# A minibinder for a DJ-1/PfpI domain-containing protein

The target was a DJ-1/PfpI domain-containing protein, or possibly one domain of it: MYAQRKTTTAPRSRQYGNRPAPARLRFGLIMRKGMDFGELGDMETALRFEGVSLAPISTGEGSLVSGGLTVLATATADDISGGRVQGVVVPGGVSDEAGLVQVKALVNLAKAQGLPVLAFADGVAVAAESFGEAADAPGAAFRDGKVAMLNDRAELTAVVAAI

The starting design was a 71-residue minibinder: MKKFIVIFLDEPTKKEVSSVLKSFGGRILEDLTTQLYSAFEFETEKDLEYSFAMFKKNGKDVAFIAEINPN

Predicted starting complex, target first:
Amino acid sequence: MYAQRKTTTAPRSRQYGNRPAPARLRFGLIMRKGMDFGELGDMETALRFEGVSLAPISTGEGSLVSGGLTVLATATADDISGGRVQGVVVPGGVSDEAGLVQVKALVNLAKAQGLPVLAFADGVAVAAESFGEAADAPGAAFRDGKVAMLNDRAELTAVVAAI
Amino acid sequence: MKKFIVIFLDEPTKKEVSSVLKSFGGRILEDLTTQLYSAFEFETEKDLEYSFAMFKKNGKDVAFIAEINPN
């Protein structure tokens, strides 16, 4: 485990004995400066149990350097408009004004496609602005002008099941 | 040699991933697969973008791929 010891790359600590099932949904993970790919582990794990896998989407550059890694975007805005992703995630991060414009452009594109937008940490405020909603929670889901708080696994399950 | 981490959406086996890697001079360094993901550390002389393209060309669906930067 190089820079992200608590993330998606943990060894077989779960004791399943079998390969995990393929994910049924692909969500674009919007890449933001200051995002900690290691801190995604709990969110990524919870989403994966619901059949969702995360693929990084660039906000301009094809890659992001963070925590001793150079991470390549594996999805693009065209995957949002082309229906190859079924939702978007706005993680916490640090963005200057230009960076926020790019994050909001991807959120607005997902909104225009009627796709769910999941947001965490300060990403909640960013997504809430784009949807014209008030939300003050550590996680929230936005779709079709509605907001749902993501306080537990059941709420996440309900959002994913409606896809 | 450059070192990388890769996580797949379609959950290929170690054998499948190793086969693709061998086609461009790479090899698995460590199997990082969990109950949730097929994931591997690997090395090759090719760059990050080339490695991603080779997995995609061979029908492997990559969720996350990164180069481990040297110190």

Let's begin with the site. The binder's fourth strand, including A63 to I68, lay alongside a target strand, with backbone hydrogen bonds joining binder I65, E67 and the following N69 to target L72, T70 and G68. From the binder's second helix, L48 and F52 covered target T70, L72 and T74. Binder loops made the other contacts: L9 met target R26 and S53, while E11, L36 and Y37 gathered around R48 on a target helix.

All the structures here were predicted, and every effect came from comparing computed interfaces, with nothing measured. Each mutant was judged against its parent, the best design up to that point. Substitutions always refer to the binder.

## The loops facing target R24 and R48

We start with L36E, which was predicted to improve binding. The loop leucine had rested against target T45, R48 and F49. Glutamate kept R48 and F49 as the binder shifted. An acidic side chain may suit the neighbourhood of an arginine, but no salt bridge appeared, so the contacts left the gain unexplained. This mutant became the parent.

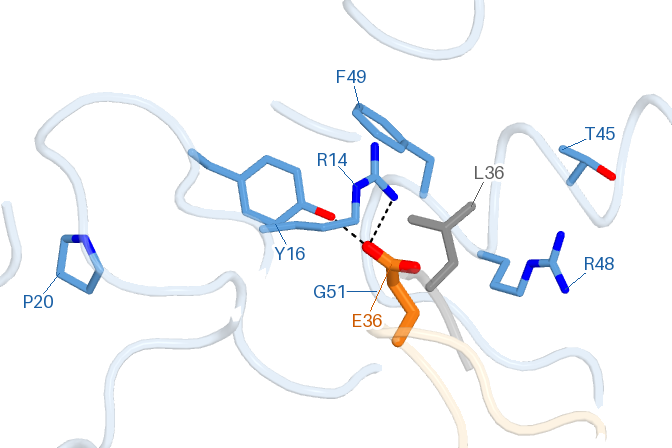
L36E near target T45, R48 and F49, with the old side chain in gray, the new one in orange and target residues in blue. Only one of the repeated predictions is pictured each time, with dashes for its possible hydrogen bonds; a bond that most other predictions lack is treated as absent in the text.

With E36W/F64L, computed binding went down. Tryptophan retained target R48 and F49 and also reached R12. On the fourth strand, the smaller leucine held on to target P56 and V71 but lost target F37. The binder moved, and its D61 gave up a salt bridge to target R26. Either substitution could have been responsible, and neither was kept.

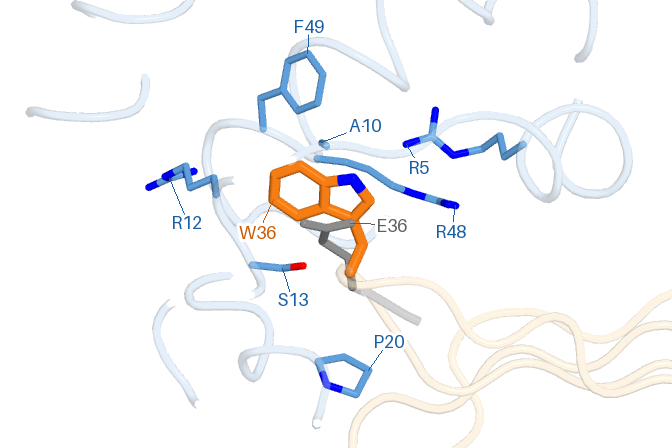
E36W among target residues including R12, R48 and F49.

Predicted affinity was higher for L9H/L32K. Leucine 9 had lain against target R26 and S53, with a backbone hydrogen bond to R24. Histidine lay against R24 and R26 and formed a hydrogen bond with S53, so its flat, polar ring plausibly suited this polar patch. Binder position 32 had no lasting target contact before or after. That points toward H9, although it was never introduced alone. Both substitutions were carried forward.

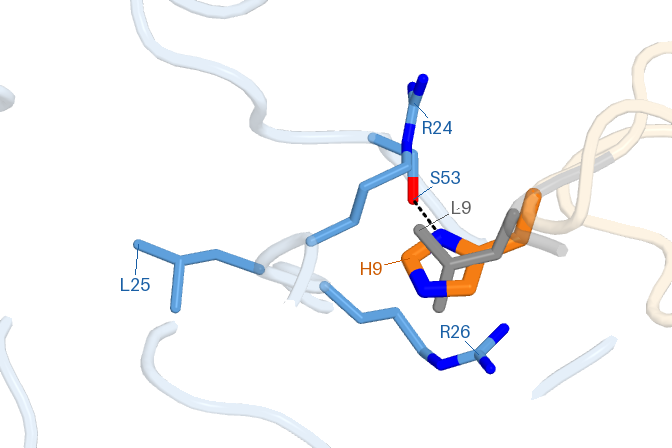
L9H beside target R24, L25, R26 and S53.

## The paired strand and the loops around it

I65W was predicted to be very damaging. Both residues made the backbone hydrogen bond to target L72 and leaned against that leucine. However, the binder shifted, separating its E49 from target L72 and breaking the backbone hydrogen bond from its E36 to target R24. The bulky indole probably fitted poorly where the binder's strand and helix converged on L72. Isoleucine stayed.

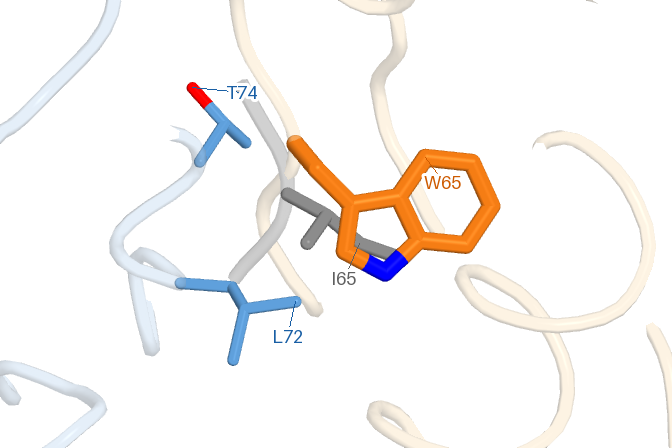
I65W with target L72 and T74.

E36R, a charge reversal, was predicted to be harmless. In this parent, glutamate touched target R48 and made a backbone hydrogen bond to R24. Arginine also touched R48, and made its backbone hydrogen bond there instead. Negative charge therefore seemed unnecessary at position 36. With nothing gained, the parent kept E36.

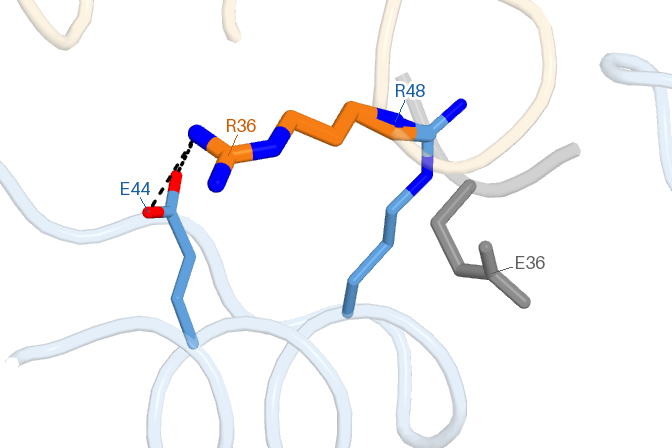
E36R near target E44 and R48, with the old binder overlaid on the new pose.

For H9Y, predicted affinity was lower. Tyrosine sat against target R26 and S53 but lacked histidine's hydrogen bond to S53 and its contact with R24. Target R24 also lost a salt bridge with binder E11 and a backbone hydrogen bond with binder E36. Taken with the leucine result, this suggested that the site preferred a compact ring able to bond to the serine. H9 was retained.

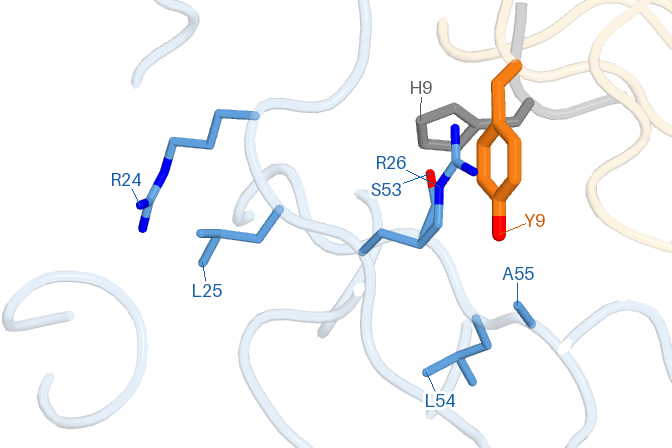
H9Y alongside target R24, R26 and S53.

V62Y was predicted to impair binding severely. The valine, in the loop before the fourth strand, only grazed target R26 and T74. Tyrosine found no consistent contact, and the binder adopted a different pose. Such faint contacts hardly explained so large an effect, though there may have been too little room for a ring. The mutant was set aside.

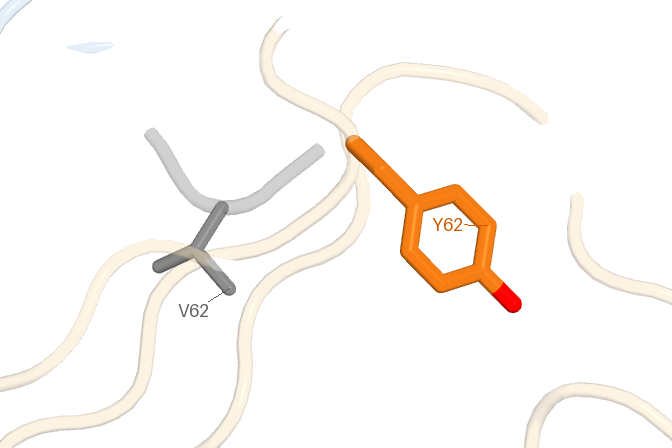
V62Y with the old binder overlaid on the new pose and no target residue near enough to be drawn.

Computed binding went down sharply with F64K. Phenylalanine had nestled against target F37, P56 and V71, whereas the lysine mutant could not be placed reliably on the target. There were thus no new contacts to interpret, but putting a charge against this nonpolar patch would likely be costly. The parent kept F64.

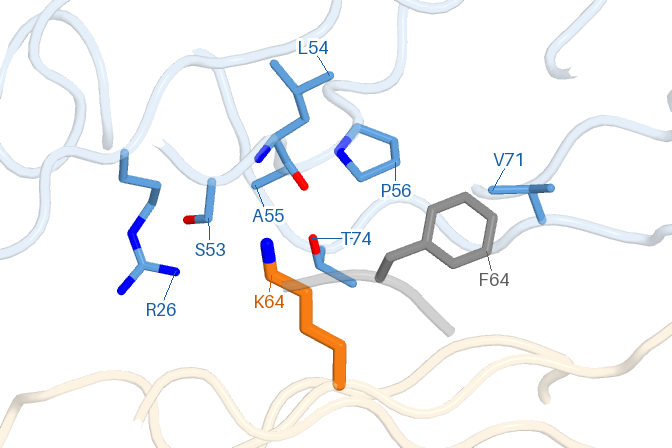
F64K overlaid on the earlier design's pose, near target A55, P56 and V71.

Further along the strand, E67L left predicted affinity about the same. The backbone hydrogen bond to target T70 survived, leucine added a side-chain contact with that threonine, and binder I7 came up against target R48. The extra contacts brought no evident benefit, which suggested that position 67 contributed mainly through its backbone. Leucine was not adopted.

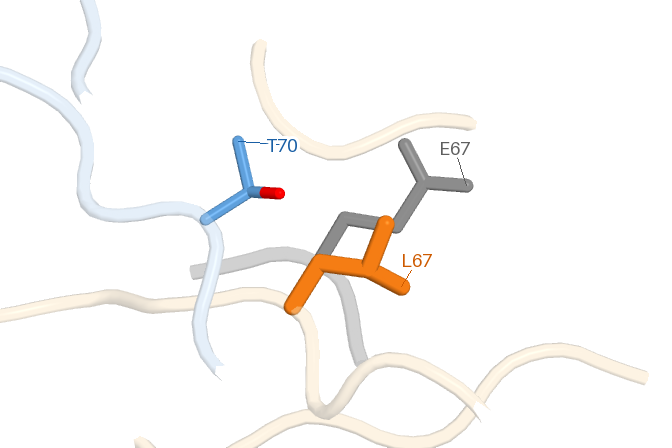
E67L next to target T70.

Y37I/E67D was predicted to be harmful. Tyrosine 37 had contacted target R48, and isoleucine contacted both E44 and R48, while aspartate 67 preserved the backbone bond to target T70. As the binder shifted, its F8 and H9 gained hydrogen bonds to target R48 and A23, respectively, but its H9, E11 and E36 all lost interactions with target R24. Those losses may have outweighed the gains. The effects of the two substitutions could not be separated, and both were dropped.

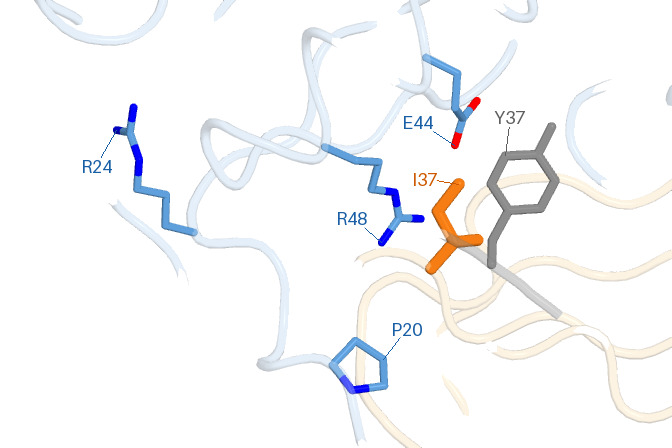
Y37I with target P20, R24, E44 and R48.

Y37F was predicted to be advantageous. Where tyrosine had touched only target R48, phenylalanine settled among R24, R48, G51, V52 and S53. Removing the hydroxyl, which is costly to bury without a partner, presumably let the ring tuck in between the arginines and the target strand. This mutant became the new parent.

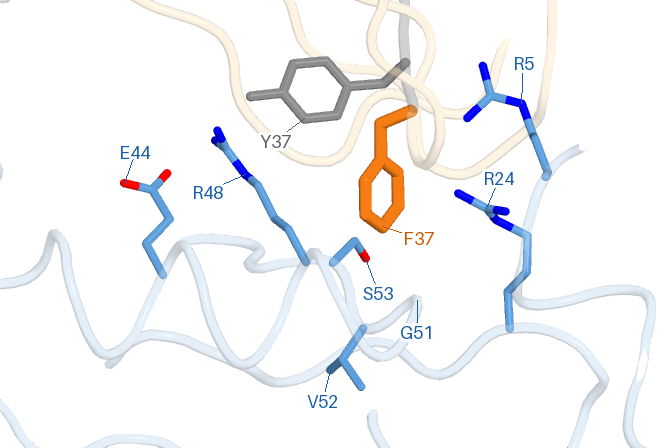
Y37F among target R24, R48, G51, V52 and S53.

## The helix and strand over target L72

F52P gave a far lower predicted affinity. Phenylalanine had covered target L72 and T74 from the second helix, but proline merely brushed T76. The binder slid, picking up contacts such as its Y50 with target A73, while its H9 and E11 let go of target R24. Proline both removes the ring and lacks the backbone NH that a helix relies on, and either could have mattered. It was not kept.

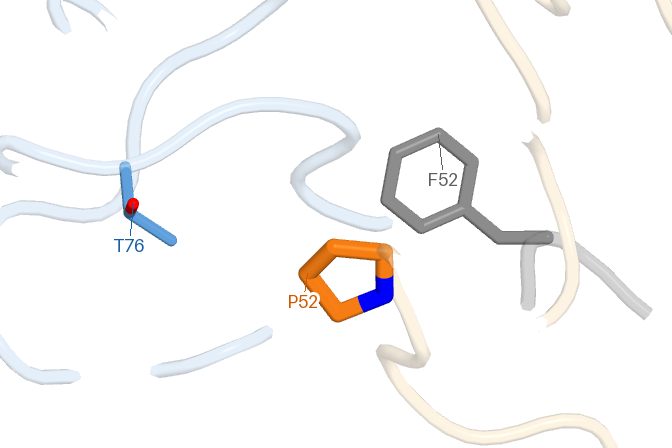
F52P near target T76, with the old binder overlaid on the new pose.

I65W, now made in the parent carrying F37, was again predicted to impair binding greatly. As before, the backbone bond and side-chain contact with target L72 remained, and the losses lay elsewhere. Binder L48 left target T70, binder F37 left target R24, and binder H9 lost the backbone hydrogen bond it made to R24 in this parent. Similar results in two backgrounds strengthened the inference that tryptophan was too large here, and I65 remained.

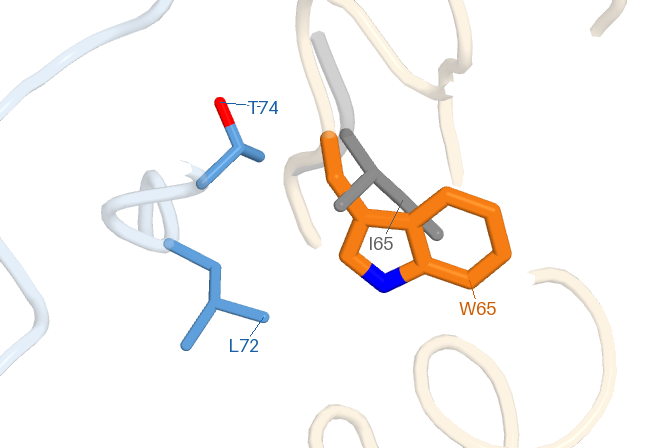
I65W shown against target L72 and T74.

## Contacts on either side of the strand pair

With F37W, computed binding went down. Tryptophan touched target E44 and R48, giving up phenylalanine's contacts with R24, G51, V52 and S53. Binder H9 also lost its backbone hydrogen bond to target R24. Like tyrosine, the larger ring apparently could not occupy the niche that phenylalanine filled. The parent was unchanged.

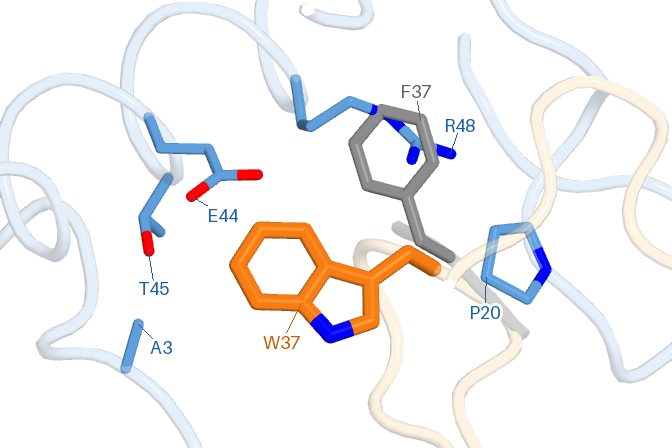
F37W near target E44, T45 and R48, with the old binder overlaid on the new pose.

I7D/F37E was predicted to be damaging. On the binder's first strand, isoleucine 7 had rested on target R48. Aspartate formed a salt bridge with that arginine but also sat close to the like charge of target E44. Glutamate 37 abandoned phenylalanine's niche for target R5. The binder's H9 and E11 moved from target R24 toward P20, A21 and A23. A new salt bridge apparently did not make up for the lost packing, although neither substitution was tested alone. Neither was carried forward.

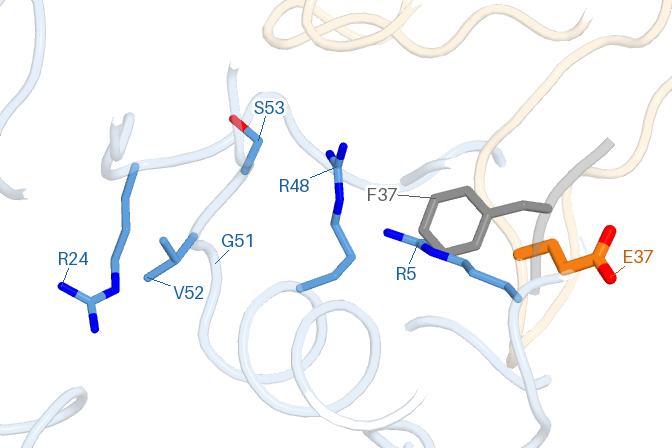
F37E with target R5, R24, R48 and G51 to S53.

Predicted affinity was lower for F52M. Methionine reached the same target residues as phenylalanine, L72 and T74, though the pose shifted. The contacts alone did not explain the drop. A broad, rigid ring may have covered this surface better than a flexible chain, which would also fit the larger loss with proline. F52 stayed.

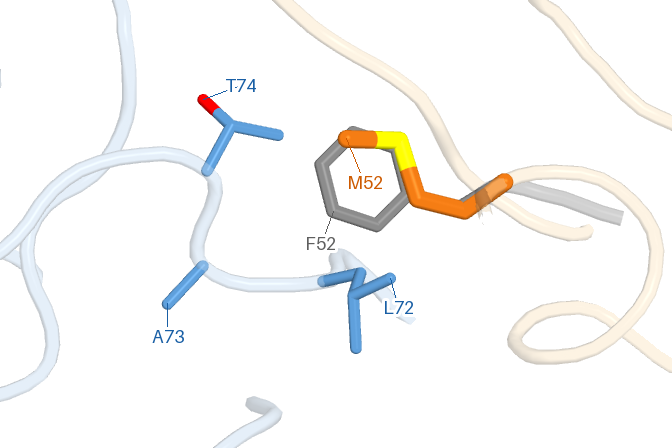
F52M over target L72, A73 and T74.

T33N/E36F was predicted to be tolerated, with little change either way. Threonine 33 had only skimmed target M1 and R5, and asparagine made no persistent contact. Phenylalanine 36 kept target R48 and F49 and added T45, but lost the backbone bond to R24. In the shifted pose, binder H9 and E11 also left R24, while binder F8 and H9 gained hydrogen bonds to target R48 and A23, respectively. Gains and losses may have balanced, and the parent was retained.

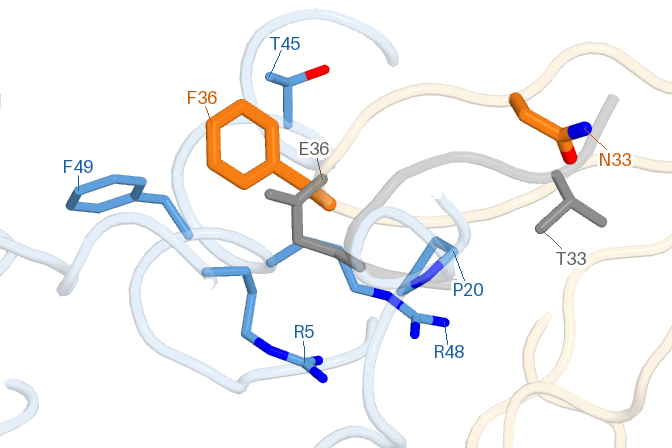
T33N/E36F with target R5, P20, T45, R48 and F49.

## The whole interface

The best design of the series carried L9H/L32K/L36E/Y37F: MKKFIVIFHDEPTKKEVSSVLKSFGGRILEDKTTQEFSAFEFETEKDLEYSFAMFKKNGKDVAFIAEINPN

Its interface was modelled with confidence, and its predicted affinity was far higher than that of the starting design.

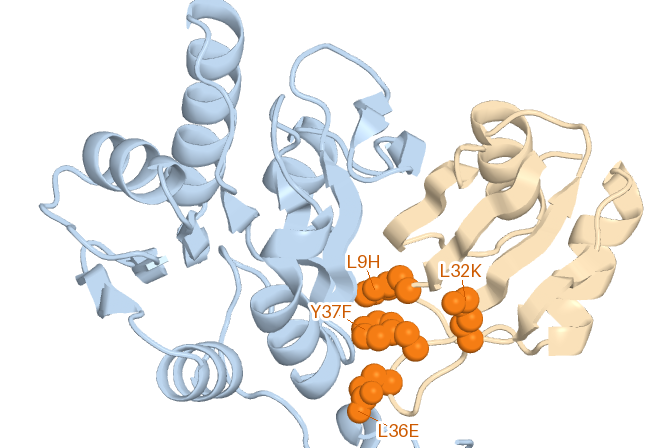
The whole final complex, with the target in pale blue, the binder in pale orange and the side chains of L9H/L32K/L36E/Y37F as orange spheres.

So what did this target want from a binder? The predictions favored a strand hydrogen-bonded along target G68 to T74, supported by well-fitted nonpolar side chains. On the binder, these were phenylalanine at 64 against target P56 and V71, isoleucine at 65 against L72, and phenylalanine at 52 over L72 and T74. In the binder's loops, they favored phenylalanine at 37, between target R24, R48 and G51 to S53, and histidine at 9, hydrogen-bonded to target S53. Salt bridges from binder E11 and D61 to target R24 and R26 completed the site.

Binder positions 36 and 67 were more permissive. Glutamate ranked above leucine at 36, yet arginine did about as well, and leucine could stand in for glutamate at 67. The predictions argued against larger rings at binder positions 9 and 37, bulky aromatics at 62 and 65, lysine at 64, and proline or methionine at 52.